Q: The target is pyrimidine/purine nucleoside phosphorylase from Betaproteobacteria.

Target sequence: MQFNQVTVDKKANIFFDGKCISHTVTLPDQTRKSVGVILPSTLRFDLTTKEVMEVVDGTAFVSVNGGQEQAYLAGQSWEVGAGGYFVIRAEAPIHYVCHFD

Starting minibinder: GALSRAERRERRIRRVAAVLLNNGHEDYSAAEIAELVRRNHGRHGIAEDEKDELAERVAREFERQRRERRAQ

Here is the predicted structure of the unmutated complex.
């Protein structure tokens, strides 16, 4: 499970005092994604455009737009529409990819 | 009637600034916010040909919103 031949932005994206850290990567087809980690915490992410969050490793407990909290494991994902939000609860580190296009 | 083009742009600027504040960039400088918006403009629905202008506007609005939140 890896991206190959990507450009990685050297400067990390740091959210919530380091509870979430990611790097933006640019794929050969010029699409962009972020690859990151969420440390144990409960965080709310507000979105401007639609995004899909994919779990690479760990368990994410997620409520989308105030809905019921659901568990997501490696290989599973959730979508949030433009202008929406999600709340994610991590009990151990979560490794993720964010798809934002 | 419906929002004008200028009103839609103003709403976008306010929303992007709020998203950045809410998502943990509160301690970023205005210069850092502008750079982040330029780099990630598509993620915020900002077109390539508007990115420089809107990055600066978002940075100013970000500072305004941050000051307002800290005063409460």
């Amino acid at each position: 499970m890896q991206f190959n031949q990507v450009t990685v932005d050297k400067k990390a994206n740091i959210f919530f005092d380091g509870k979430c850290i990611s790097h933006t990567v640019t794929l050969p087809d010029q699409t962009r994604k972020s690859v990151g980690v969420i440390l144990p915490s409960t965080l709310r992410f507000d979105l401007t455009t639609k995004e899909v969050m994919e779990v690479v490793d760990g368990t994410a407990f997620v409520s989308v737009n105030g809905g019921q909290e659901q568990a997501y494991l490696a290989g599973q994902s959730w979508e949030v529409g433009a202008g929406g939000y999600f709340v994610i609860r991590a009990e151990a580190p979560i490794h993720y990819v964010c798809h934002f296009d | 009637g419906a929002l004008s083009r200028a009103e839609r742009r103003e709403r976008r600027i306010r929303r992007v600034a709020a998203v950045l504040l809410n998502n943990g960039h509160e301690d970023y400088s205005a210069a850092e916010i502008a750079e982040l918006v330029r780099r990630n403009h598509g993620r915020h629905g900002i077109a390539e040909d508007e990115k420089d202008e809107l990055a600066e506007r978002v940075a100013r609005e970000f500072e305004r919103q941050r000051r307002e939140r800290r005063a409460q």

A: All structures and effects on binding here are computed predictions, not measurements.

Q: What does H25Q do in the first trial?

A: Computed binding goes up sharply. In a binder loop, His25 rests against the target's Phe15. Gln25 keeps that contact and adds a hydrogen bond to the backbone of target Ile14, while binder Gly24 gains a backbone-to-backbone bond with target Phe16. The flexible side chain probably helps seat the loop along the target's strand. This becomes the best design so far.

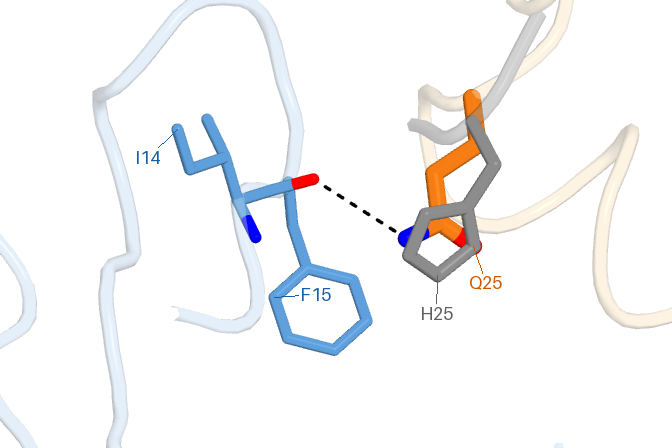
H25Q beside target Ile14 and Phe15, with the old side chain gray, the new one orange and target residues blue. In every panel, a dashed line is a polar contact in that particular model; the text follows the consensus of the predictions, so the two can differ.

Q: What about A18E, in the first helix?

A: Computed binding is essentially unchanged. Neither alanine nor glutamate makes lasting contact with the target, and the substitution is not kept.

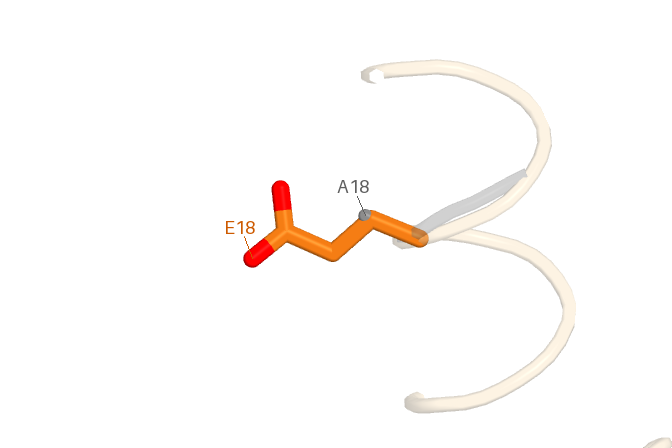
A18E, with no target residue near enough to draw.

Q: And Q25F?

A: It is predicted to destabilize the complex greatly. Phenylalanine still lies against target Phe15, but its ring cannot hydrogen-bond to the Ile14 backbone. Binder Asn40 also loses its bond to target Asn13. Hydrophobic contact alone seems insufficient here.

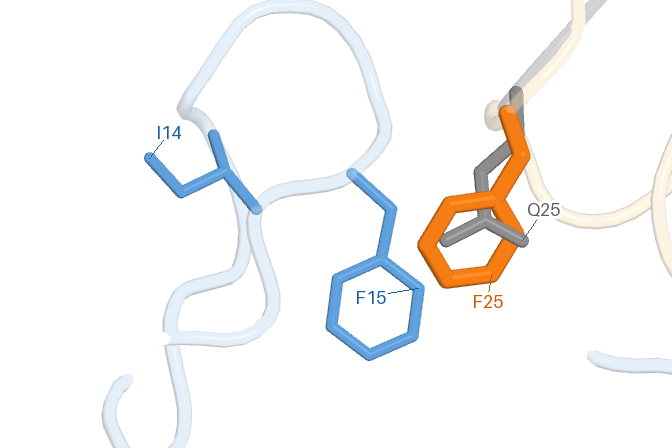
Q25F beside target Ile14 and Phe15.

Q: How do V19A and G42T fare together?

A: The pair is computed to be about neutral and is dropped. Binder Ala19 still sits against target Asp46, as valine does, while the binder's loop position 42 trades a faint contact with target Thr49 for others with Arg32, Phe100 and Asp101. A neutral pair need not mean two neutral substitutions.

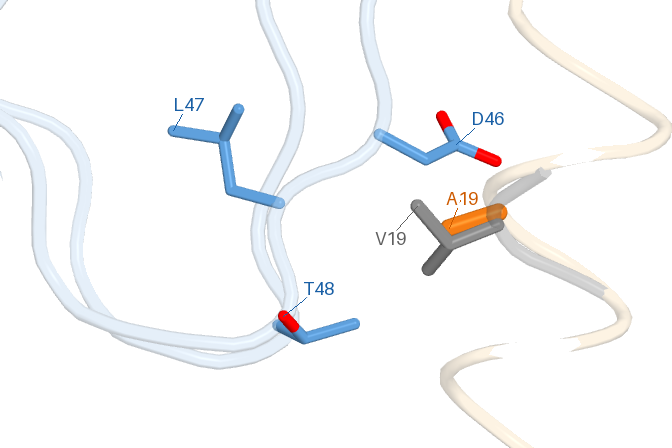
V19A near target Asp46, Leu47 and Thr48.

Q: What happens with G24L and Y28K?

A: They are computed to be strongly unfavorable. In the binder loop, Gly24 and Tyr28 hydrogen-bond to the target backbone at Phe16 and Ile14, respectively. The variant cannot be placed reliably, so its contacts are unknown. Losing glycine's backbone freedom or tyrosine's hydrogen bond could each be responsible.

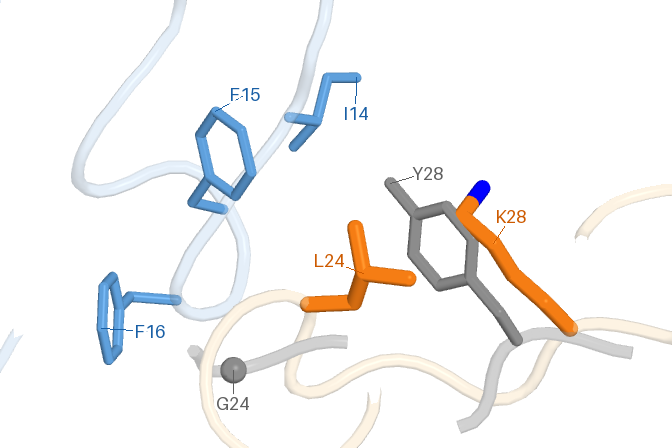
G24L and Y28K near target Ile14, Phe15 and Phe16.

Q: And N23Q with Q25L?

A: Computed binding falls steeply, leaving no dependable binding geometry. Binder Asn23 normally lies against target Phe45 and bonds to the Asp46 backbone. Glutamine may overreach that spot, and leucine lacks the amide of binder Gln25, but their effects cannot be separated.

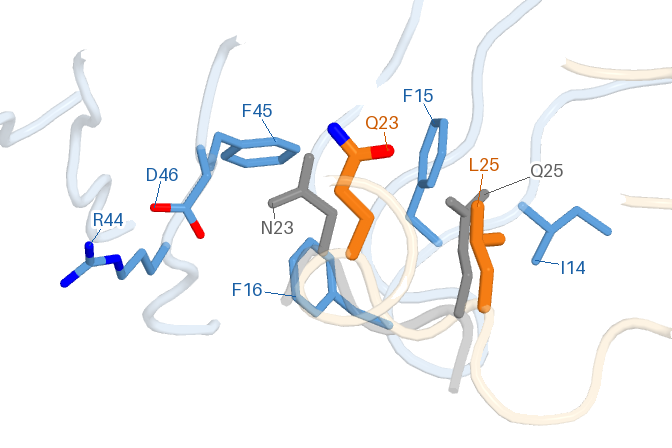
N23Q and Q25L near target Ile14, Phe15, Phe45 and Asp46.

Q: What does E35D do in the second helix?

A: It leaves computed binding about level and is not adopted. The shorter aspartate preserves the salt bridge to target Lys11, so either acid appears to serve.

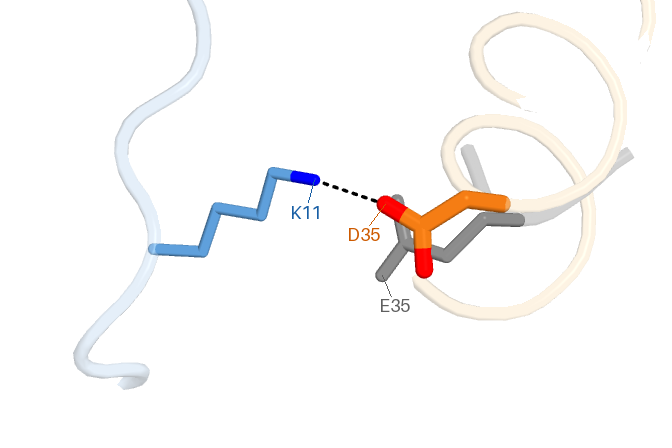
E35D beside target Lys11.

Q: What about V19A alone?

A: This is predicted to destabilize the complex severely. Valine fits against target Asp46, whereas alanine now only grazes Asp46 and Thr48, and hydrogen bonds to target Ile14 and Asn13 disappear. Valine's bulk may steady the first helix. G42T apparently compensates in the earlier pair, though its faint contacts do not show how.

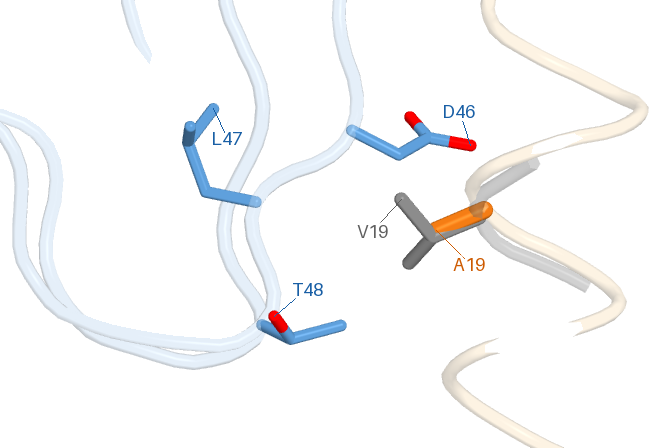
V19A alone, near target Asp46, Leu47 and Thr48.

Q: How about R15K, V19A, N23E and Q25L together?

A: Computed binding goes far down, and the binder's placement becomes uncertain. Binder Arg15 only brushes target Thr48 beforehand, but the other three positions touch target Asp46, Phe45, Ile14 and Phe15. Disturbing contacts with two target strands at once is a plausible cause, though no single substitution can be blamed.

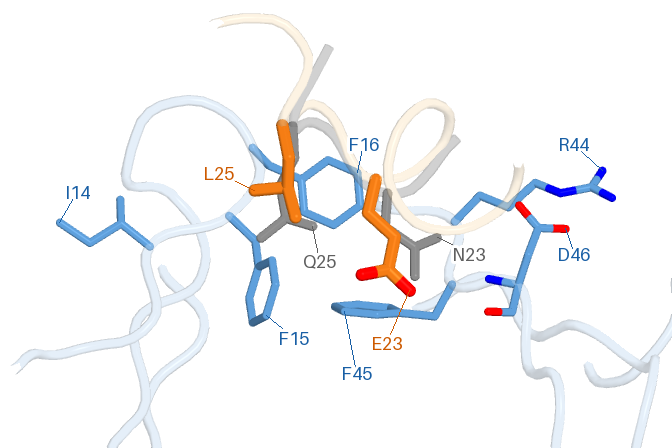
N23E and Q25L near target Ile14, Phe15, Phe45 and Asp46.

Q: What comes of R15Y with H44E?

A: The computed effect is very unfavorable. Binder Tyr15 gains a bond to the backbone of target Leu47 and leans on Thr48, while binder Glu44 keeps histidine's hydrogen bond to Thr48 but not its packing. Elsewhere, binder Gln25 and Asn40 lose their bonds to target Ile14 and Asn13. The local gains may come at the expense of the overall fit.

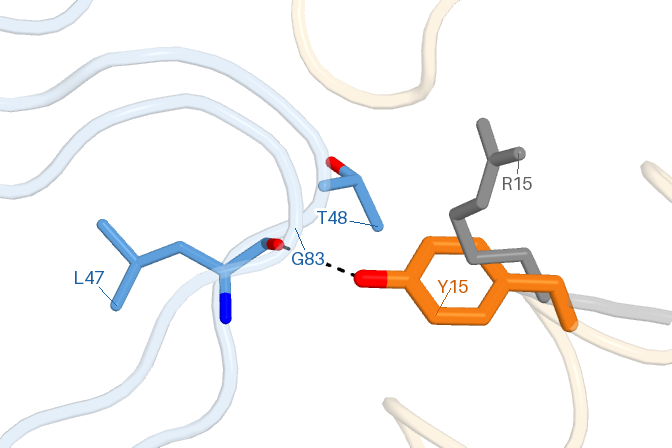
R15Y near target Leu47, Thr48 and Gly83.

Q: And D27N with E35D?

A: These are predicted to stabilize the complex, and both join the best design so far. Binder Asp27 puts a negative charge near target Asp17, whereas neutral Asn27 just skims it. Binder Asp35 retains the salt bridge to target Lys11. Since E35D alone changes little, relief of repulsion at position 27 is the likely reason.

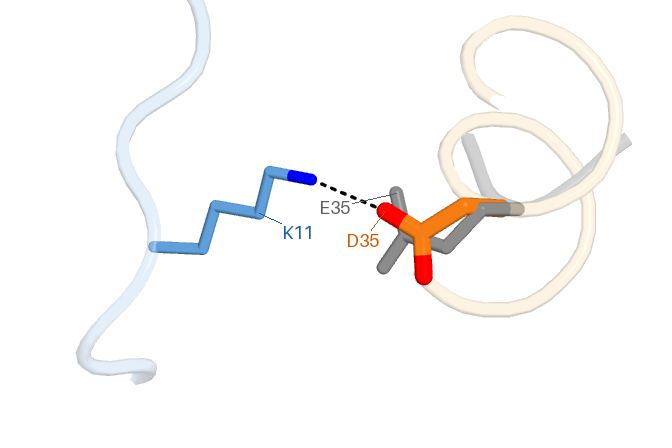
E35D, from this pair, beside target Lys11.

Q: How does the trial of N23F with Q25K turn out?

A: It is computed to be highly unfavorable. The pair removes the binder amides that bond to the target backbone at Asp46 and Ile14, and no trustworthy arrangement of the complex emerges. A bulky ring at 23 cannot replace that hydrogen bond, and a charged lysine may sit poorly beside target Phe15. Either could be the cause.

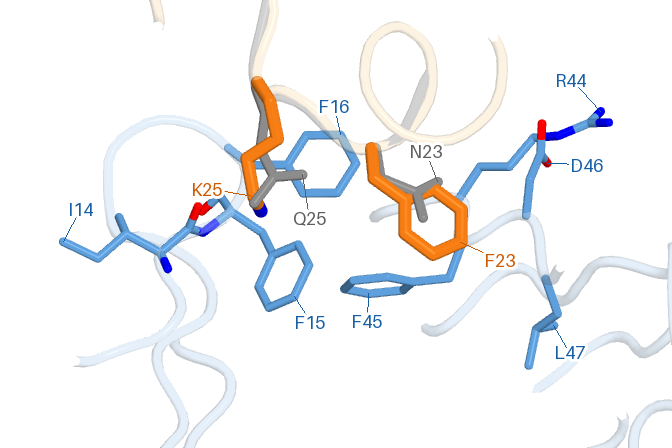
N23F and Q25K, overlaid on the earlier design's pose, near target Ile14, Phe15, Phe45 and Asp46.

Q: What does R39K do?

A: Computed binding goes down. In the binder's second helix, Arg39 lies against target Lys11 despite their like charges, hydrogen-bonds to Asn13 and uses its backbone to bond to Arg32. Lys39 exchanges these for a salt bridge to target Asp9 and sits near the positive Arg32. Binder Gln25 also loses its bond to target Ile14. In this setting, the new bridge apparently does not repay the losses.

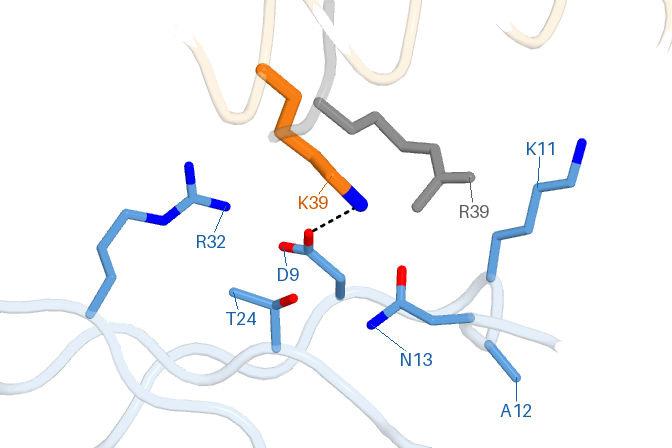
R39K among target Asp9, Lys11, Asn13 and Arg32.

Q: What if R39K comes with I13V, A18E and H41P?

A: The combination is computed to be favorable, and all four enter the best design so far. This time binder Lys39 keeps the backbone bond to target Arg32. As with R39K alone, binder Glu32 takes over the salt bridge to target Lys11, binder Asn40 switches from target Asn13 to Arg32, and binder Gln25 lets go of target Ile14.

Binder positions 13, 18 and 41 have no persistent target contact before or after. Proline might shape the loop following the second helix, but the contacts do not explain the gain, and no one substitution can take the credit.

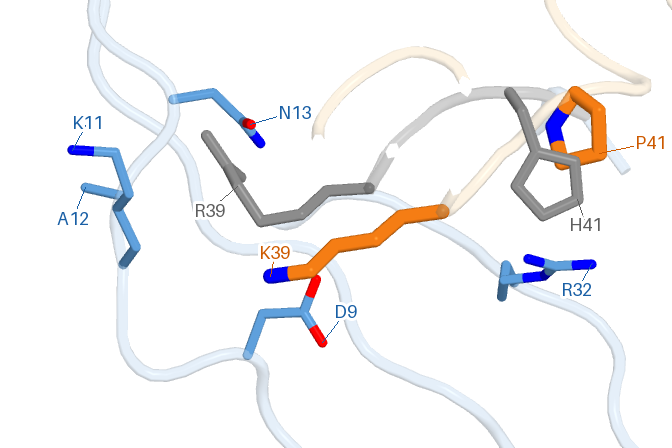
R39K and H41P, with target Asp9, Lys11, Asn13 and Arg32.

Q: What about Y28V with K39F?

A: Computed binding drops a long way. Binder Phe39 preserves the backbone bond to target Arg32, but binder Val28 loses touch with the target, giving up tyrosine's bond to the Ile14 backbone. That loss is a likely contributor, although the phenylalanine may carry a cost too.

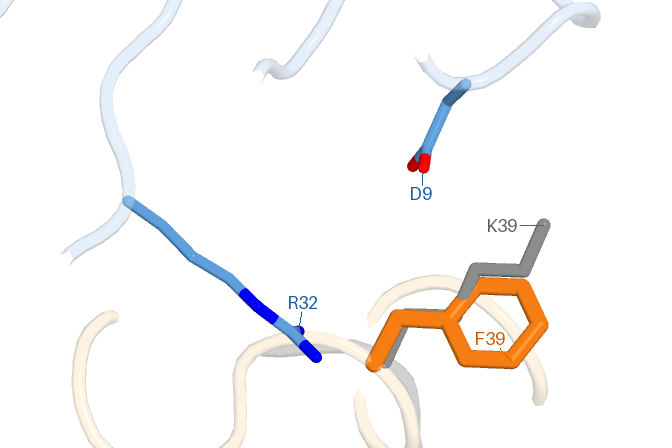
K39F near target Asp9 and Arg32.

Q: And R15N, E32S, R43K and H44S?

A: Together they are predicted to destabilize the complex greatly, and the new contacts are too uncertain to describe. Beforehand, binder Glu32 pairs with target Lys11, while binder Arg43 forms a salt bridge with target Glu51, rests on Phe100 and bonds through its backbone to Thr49. Binder Arg15 and His44 make only glancing contacts. Serine cannot form a salt bridge, and lysine lacks arginine's broad, flat end, so positions 32 and 43 are the likelier suspects.

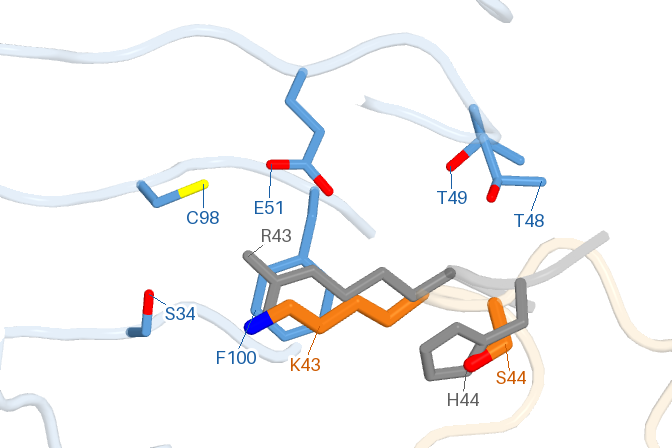
R43K and H44S, overlaid on the earlier design's pose, near target Thr48, Thr49, Glu51 and Phe100.

Q: What is the effect of N23G?

A: It is computed to be strongly unfavorable. Glycine gives up both the packing against target Phe45 and the bond to the Asp46 backbone, leaving only light contact with Phe15, Phe16 and Arg44. Neighboring binder Asn22 loses its bond to target Asp46 as well. This single substitution suggests that Asn23 is an anchor, in keeping with the combinations that replace it.

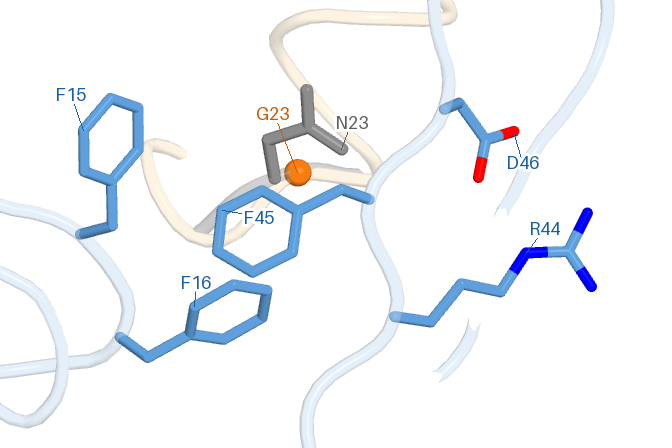
N23G near target Phe15, Phe16, Arg44, Phe45 and Asp46.

Q: And Q25N?

A: Computed binding goes down sharply. Both amides lie against target Phe15, and Gln25 already lacks its bond to target Ile14 in this design. Elsewhere, binder Lys39 gains contacts with target Asp9 and Thr24, while binder Glu32 stops packing against target Lys11. The shorter side chain may shift how the binder sits, but the contacts do not account for so large a loss.

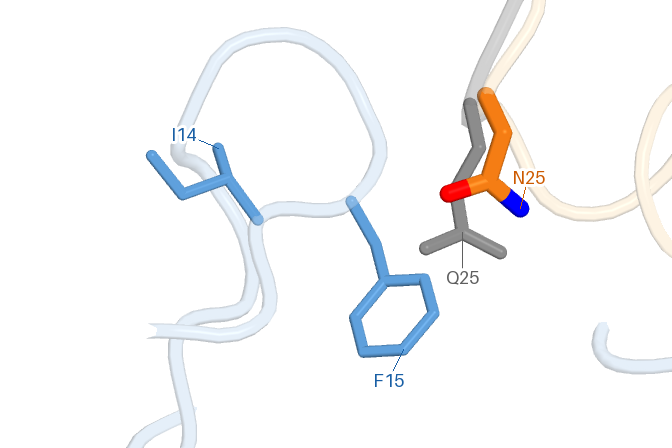
Q25N beside target Ile14 and Phe15.

Q: Which design is best overall?

A: It is the one carrying I13V, A18E, H25Q, D27N, E35D, R39K and H41P. Its computed binding is far above the start's, and its interface is predicted with confidence.

Final sequence: GALSRAERRERRVRRVAEVLLNNGQENYSAAEIADLVRKNPGRHGIAEDEKDELAERVAREFERQRRERRAQ

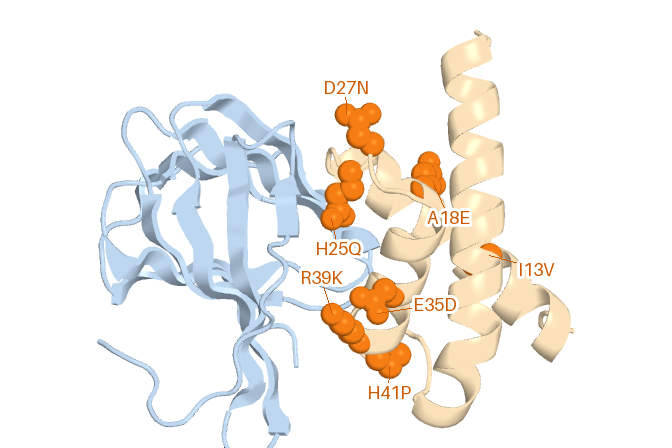
The whole final complex, with the target pale blue, the binder pale orange and side chains that differ from the start as orange spheres.

Q: What does this target want from a binder?

A: The predictions favor hydrogen bonds to the target's exposed backbone, made by side chains of suitable length. Along target Phe45 and Asp46, that means binder Asn23, supported by Asn22 and the bulk of Val19. Along target Ile14 to Phe16, they favor a binder loop with Gly24, Tyr28 and Gln25, where glutamine outdoes histidine, phenylalanine and asparagine.

Charges appear to matter around these contacts: a neutral binder residue at 27 near target Asp17, an acid at binder position 32 or 35 for target Lys11, and binder Arg43 against target Glu51 and Phe100. Binder Asn40 and the backbone at 39 hold target Arg32, though lysine at 39 is favored only alongside other substitutions. The predictions argue against replacing Asn23 or Gln25, shrinking Val19 on its own, or assuming that an added contact improves the whole interface.